The starting design was a 74-residue, largely helical minibinder with lysine-rich ends. Its target was a UPF0033 domain-containing protein from Alcanivoracaceae, possibly a single domain of a larger protein. At the outset, the binder could not be placed on the target with any confidence.

Target sequence: MNEVIRMTKHQMSEHKVDLHVDASTLQCPLPLLKTRQALRQLRAGQLLEVIATDTGSANDIPAYLRQSCHALVRMGESKGCYYFVIRCGTQEP

Starting design: QKKKKNKPNGEELIELLIDYVEFIKEILRKASPDMQESFEEQLEKAKESGDPEEILEVATKFLQKFLKYRRKKK

Here is the predicted structure of the unmutated complex.
């Protein structure tokens, strides 16, 4: 009944997301760490949205994803906010 | 469900820090054994201090080294 997580459309939230992480007040490396933690809670194919304002995170999160089984579906920047939509990959047991 | 504050508490911070260290080990192992060895040495020194911020600093330093390594390989 509360499956509707977000009714508002975000520019970067064109896909339905399964989990949203707001890291917008955190400094590097905390946004990356919360992203990694959130992905461990998701199953393969689910989508995570992460919002960050720290410039270091704009580099760290993509770098992490390139070394992981997860895929960066979309990345955007608007008014000092960085937006990431990430597809959770298959995680080893 | 209401979202929790985006700042981690002390327990959450420790869990995040452990995960961060494992992540750095993984990427360095694939990139360069020399960087991995150097990371582990500096990590042990930071652990001896007992200060989680020193561990964070070392891990972030090596993440930045990894990012530079990747750019130069191209």
């Amino acid at each position: 009944m509360n499956e509707v997580i977000r009714m508002t459309k975000h520019q970067m939230s064109e896909h339905k997301v399964d989990l949203h992480v707001d890291a917008s007040t955190l400094q590097c490396p905390l946004p990356l760490l919360k992203t990694r933690q959130a992905l461990r809670q998701l199953r393969a194919g689910q989508l995570l949205e992460v919002i960050a304002t720290d410039t270091g995170s704009a580099n760290d999160i993509p770098a992490y994803l390139r070394q992981s089984c997860h895929a960066l579906v979309r990345m955007g920047e608007s008014k000092g906010c960085y937006y990431f939509v990430i597809r959770c990959g298959t995680q080893e047991p | 469900q209401k979202k929790k504050k985006n700042k981690p508490n002390g327990e959450e911070l420790i869990e995040l820090l452990i995960d961060y260290v494992e992540f750095i080990k993984e990427i360095l192992r694939k990139a360069s054994p020399d960087m991995q060895e150097s990371f582990e040495e500096q990590l042990e020194k930071a652990k001896e201090s007992g200060d989680p911020e020193e561990i964070l600093e070392v891990a972030t330093k090596f993440l930045q080294k990894f990012l530079k390594y990747r750019r130069k390989k191209k």

All structures and outcomes described here were computed, with binding judged from modelled complexes rather than measured.

The first design changed Leu63 to Phe, and the predicted verdict was an improved binder. The complex now had a well-defined arrangement, with Phe63, in the binder's third helix, resting against the target's Leu32 and Asp60. The larger, flat ring probably covered that surface better than leucine could, giving the helix an anchor. This became the best design so far.

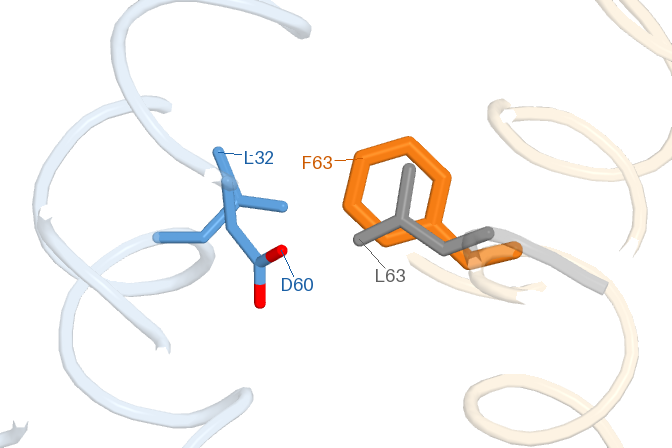
Leu63 to Phe beside the target's Leu32 and Asp60, with the old side chain in gray, the new one in orange and target residues in blue. Here and below, any dashes link polar atoms that lie close in one sampled model; only those that persist from model to model count as bonds in the text.

With Tyr20 changed to Phe, the binder was expected to hold the target about as strongly as the best design so far. Both rings lay against the target's Pro29 and Leu33 from the binder's first helix, and the binder's Thr60 also came to touch Pro29. The hydroxyl therefore seemed to contribute little on this nonpolar patch. With no clear gain, Tyr20 stayed.

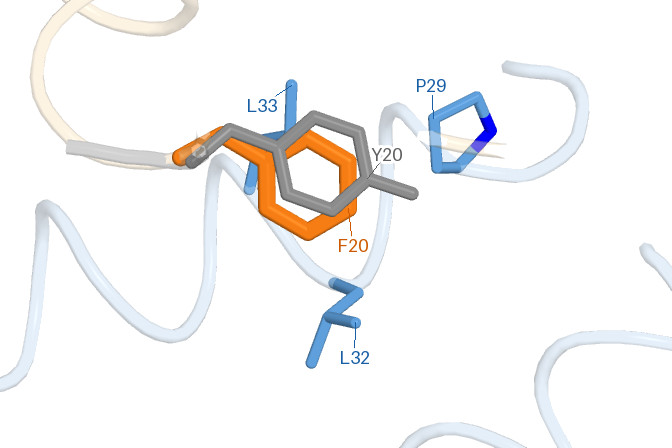
Tyr20 to Phe, with the target's Pro29, Leu32 and Leu33.

For Leu16 to Ile, the model indicated impaired binding. Leu16, also in the first helix, had nestled against the target's Leu33 and Gln37, whereas the isoleucine design had no reliable placement. Isoleucine is the same size as leucine but branches closer to the backbone, which may have spoiled a close fit. Leucine was retained.

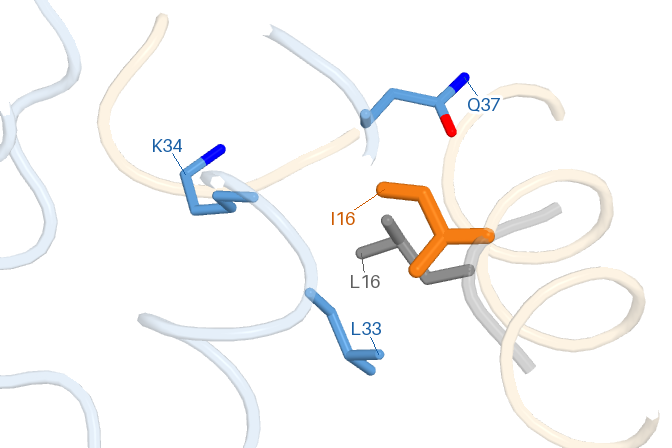
Leu16 to Ile, with the target's Leu33, Lys34 and Gln37.

With Lys7 to Pro and Glu12 to Arg together, the predicted association deteriorated sharply. Lys7, in the binder's opening loop, had only grazed the target's Leu26, while Glu12, in the first helix, had formed a salt bridge with the target's Lys34. After the mutations, the binder's position became uncertain. Putting a positive charge opposite a lysine was a plausible cause, although proline could also have disturbed the loop. Neither mutation was kept.

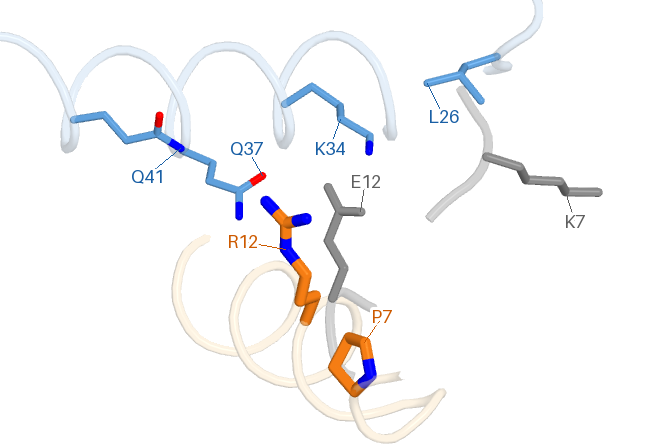
Glu12 to Arg and Lys7 to Pro, with the target's Leu26, Lys34, Gln37 and Gln41.

Glu12 to Asn, combined with Tyr20 to Phe, was computed to be detrimental relative to the best design so far. Again the model could not settle where the binder sat. Since Phe20 alone had been neutral, the likely culprit was Asn12, which is shorter than glutamate and has no charge to pair with the target's Lys34. The pair was discarded.

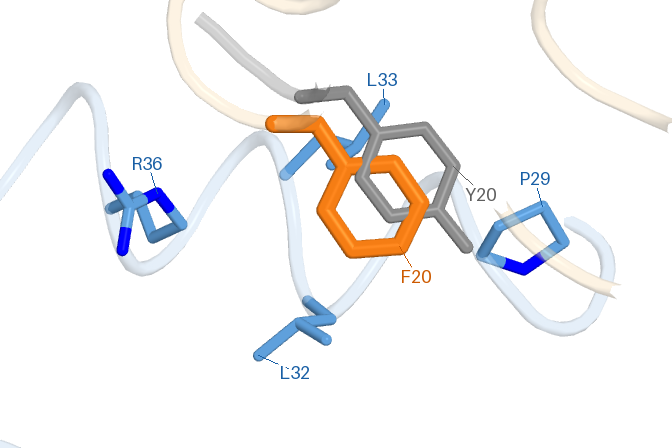
Tyr20 to Phe in the design that also carried Glu12 to Asn, with the target's Pro29, Leu32, Leu33 and Arg36.

The next design changed Gln64 to His and Leu67 to Ile, both in the third helix, and was judged a better binder in the model. Gln64 had scarcely reached the target's Asp60, but His64 made a hydrogen bond to it. Ile67 sat against the target's Ala63 as leucine had, while the binder's Leu56 lost contact with the target's Pro29. The hydrogen bond offered a reasonable explanation, though the two mutations were not tested separately. Both entered the best design so far.

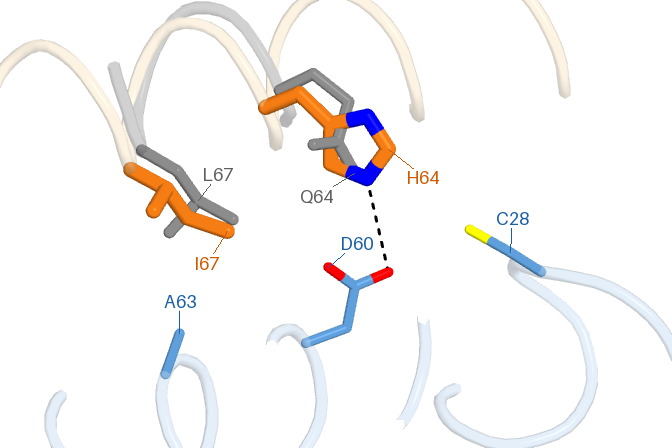
Leu67 to Ile and Gln64 to His, with the target's Cys28, Asp60 and Ala63.

When Leu16 was changed to Tyr, the binder was predicted to bind much less strongly. Tyrosine kept the contacts with the target's Leu33 and Gln37 and extended to Lys34, but the salt bridge between that lysine and the binder's Glu12 disappeared. The bulky ring apparently intruded on the charge pair. Together with the isoleucine result, this suggested a site sensitive to both size and shape, and Leu16 remained.

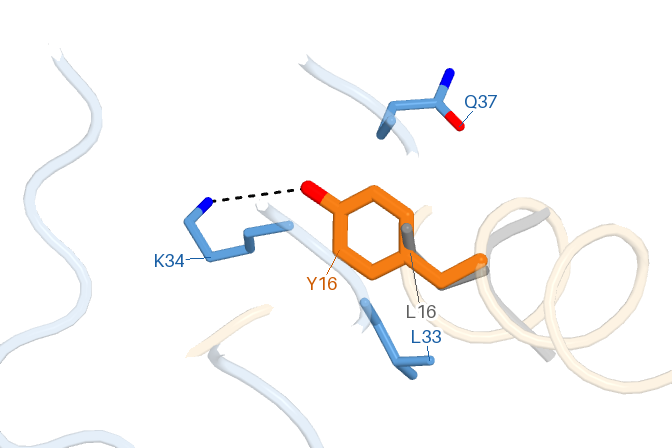
Leu16 to Tyr, with the target's Leu33, Lys34 and Gln37.

The model's assessment of His64 to Lys with Arg70 to Tyr was weaker binding. Lys64 replaced the hydrogen bond to the target's Asp60 with a salt bridge. Farther along the third helix, Arg70 had brushed the target's Gln67, and tyrosine just as lightly met Arg66 and Gln67. The binder's Leu56 also regained its contact with Pro29. These contacts did not explain the decline, but they showed that a new salt bridge need not bring a predicted gain. Both mutations were dropped.

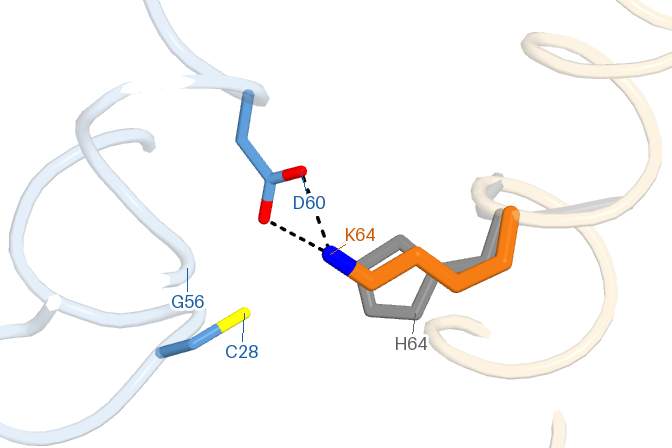
His64 to Lys, with the target's Cys28, Gly56 and Asp60.

With Asn6 to Pro and Arg70 to Ile, the modelled association seemed to weaken. In the opening loop, Asn6 had skimmed the target's Asp22, Ala23, Leu26 and Lys34, whereas proline pressed against Thr25 and Leu26. Ile70, like arginine, made only faint contact with the target's Gln67. Proline restricts the backbone and cannot donate a hydrogen bond, which may have outweighed its closer packing, but its effect was not isolated. The best design so far was unchanged.

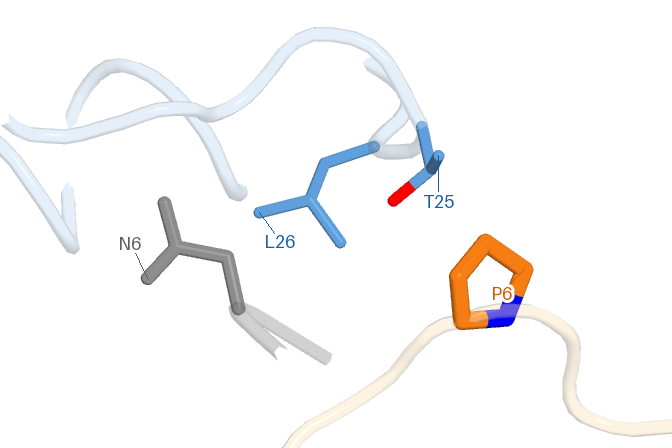
Asn6 to Pro, with the old binder laid onto the new pose and the target's Thr25 and Leu26 drawn.

Gly10 to Glu and Lys74 to Gln were predicted to benefit binding. Neither position, one in the first helix and the other at the binder's very end, touched the target consistently before or after, so contacts did not account for the gain. Glutamate favors a helix more than glycine does, and both mutations made the binder less positive, which might suit a target surface bearing several basic residues. Both were carried forward.

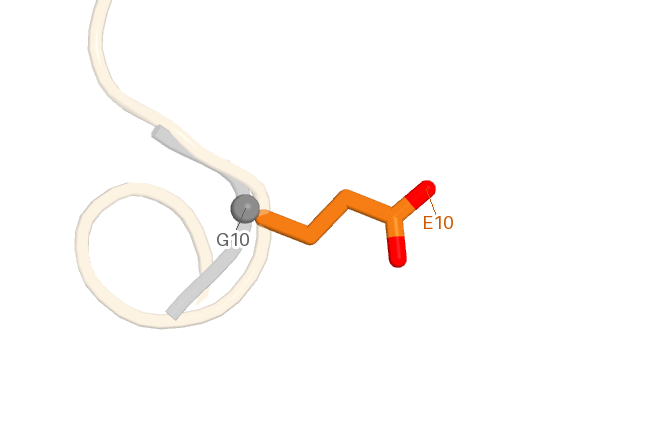
Gly10 to Glu, with no target residue close enough to be drawn.

For Tyr20 to Met with Arg70 to Glu, the computed verdict was a greatly impaired binder. Methionine still met the target's Leu33 but lost the contact with Pro29 that both aromatic rings had made. Glu70 remained at the fringe of the target's Gln67, and the binder's Asn6 settled against Leu26. Poorer coverage of the nonpolar patch was a plausible cause, although Glu70 could have contributed. Neither mutation was adopted.

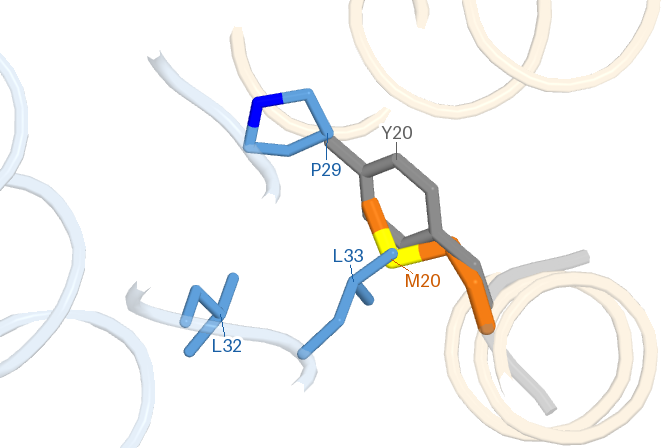
Tyr20 to Met, with the target's Pro29, Leu32 and Leu33.

With Ser32 changed to Thr and Arg71 to Glu, the binder was expected to bind more strongly. Position 32, in a binder loop, stayed clear of the target. Arg71, near the end of the third helix, had made no lasting contact either, but Glu71 formed a salt bridge with the target's Arg66. Replacing a like charge with a complementary one probably helped, though a contribution from threonine could not be excluded. This became the best design so far.

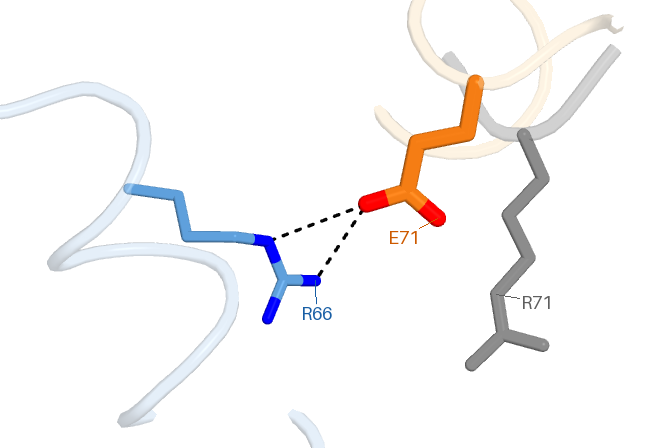
Arg71 to Glu, with the target's Arg66.

For Lys3 to Tyr with Glu12 to Arg, the model returned much poorer binding. Position 3, in the opening loop, had no persistent target contact in either form. Glu12 had held both the salt bridge to the target's Lys34 and a hydrogen bond to Gln37; arginine kept neither, and the binder shifted on the target. Every design that removed Glu12 had now fared worse, strengthening the inference that an acid was needed there. Both mutations were rejected.

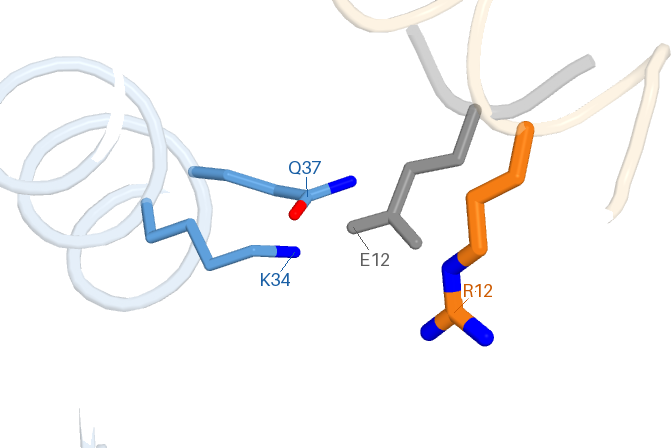
Glu12 to Arg, with the target's Lys34 and Gln37.

With Lys5 to Pro and Arg70 to Ile, the predicted association improved. Lys5, in the opening loop, had lightly touched the target's Asp22, and proline gave up that contact. Ile70 now lay firmly against the target's Gln67, which arginine had only brushed. Closer packing, a stiffer loop or less positive charge might each have helped. Ile70 had earlier accompanied a decline alongside Pro6, so its value could depend on context. Both mutations joined the best design so far.

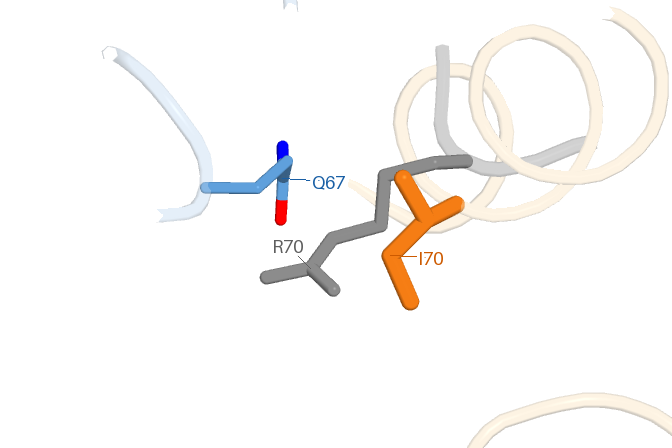
Arg70 to Ile, with the target's Gln67.

Asp19 to Glu with Tyr20 to Leu was modelled as highly detrimental. From the first helix, Asp19 had formed salt bridges with the target's Arg36 and Arg40, but glutamate lost these and merely skirted Leu33 and Gln37. Leu20 still met Pro29 and Leu33, yet the binder shifted. Its Phe23, Glu26 and Thr60 gained contacts with the target's Leu32, Arg36 and Pro29, respectively. Meanwhile, its Asn6 lost a hydrogen bond to the target's Ser24 backbone and its contact with Leu26, and its Pro8 left Leu30. The longer acid may have fitted the arginines poorly, or the loss of the ring may have moved the helix. Neither mutation was kept.

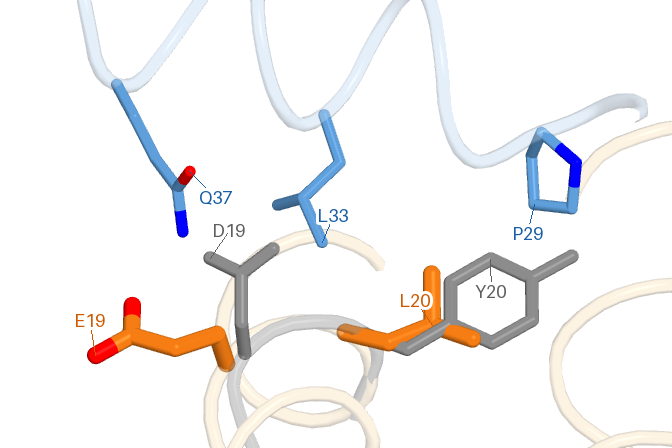
Asp19 to Glu and Tyr20 to Leu, with the old binder laid onto the new pose and the target's Pro29, Leu33 and Gln37 drawn.

For Glu11 to Arg and Phe23 to Leu, both in the first helix, the prediction was an impaired binder. Position 11 had no regular contact with the target either way. Leu23 kept phenylalanine's contacts with the target's Arg36 and Tyr64 and added Leu32. The binder's Glu26 gained a salt bridge to Arg36, while its Leu16 lost touch with Gln37. The contacts gave no clear explanation, though a ring may suit arginine and tyrosine neighbors better, and the added positive charge may have hurt. The pair was set aside.

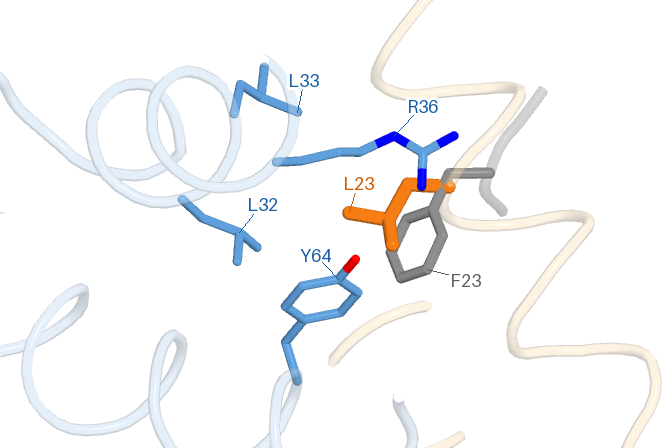
Phe23 to Leu, with the target's Leu32, Leu33, Arg36 and Tyr64.

The best design overall was thus the one that introduced Pro5 and Ile70, which also carried Glu10, Thr32, Phe63, His64, Ile67, Glu71 and Gln74. It was predicted to bind far better than the starting design, with a confidently modelled interface.

Final design: QKKKPNKPNEEELIELLIDYVEFIKEILRKATPDMQESFEEQLEKAKESGDPEEILEVATKFFHKFIKYIEKKQ

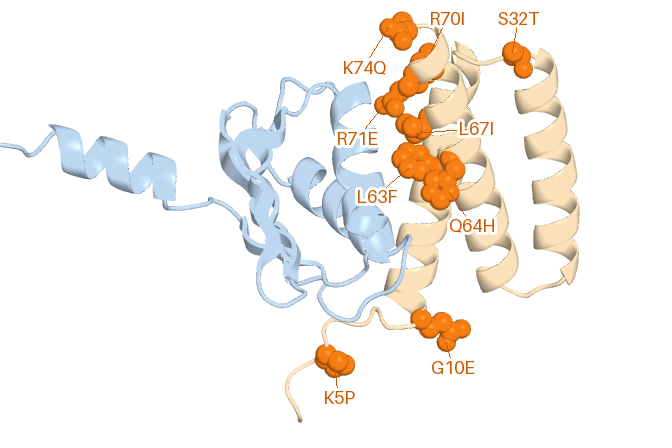
The whole final complex, with the target in pale blue, the binder in pale orange and side chains that differ from the start as orange spheres.

For this target, the predictions favored nonpolar packing bordered by acidic side chains. On the binder's first helix, that meant leucine at 16 against the target's Leu33 and Gln37, an aromatic ring at 20 over Pro29 and Leu33, and probably phenylalanine at 23 against Arg36 and Tyr64. Alongside them, Glu12 paired with the target's Lys34 and Gln37, and Asp19 with Arg36 and Arg40.

On the third helix, the predictions favored phenylalanine at 63 against the target's Leu32, Asp60 and Tyr64. With less certain individual credit, they also supported histidine at 64 bonding to Asp60, nonpolar side chains at 67 and 70 against Ala63 and Gln67, and glutamate at 71 facing Arg66. The binder's Leu56 on the target's Pro29, and its Asn6, Lys7 and Pro8 along Ser24, Leu26 and Leu30, completed the interface.

The predictions argued against isoleucine or tyrosine at binder position 16 and against removing or reversing the charge at 12. Paired mutations also counseled caution about lengthening the acid at 19, giving up the rings at 20 and 23, or placing proline at 6 or lysine at 64. Extra contacts did not reliably improve predicted binding, particularly when they came at the cost of the salt bridges made by Glu12 and Asp19.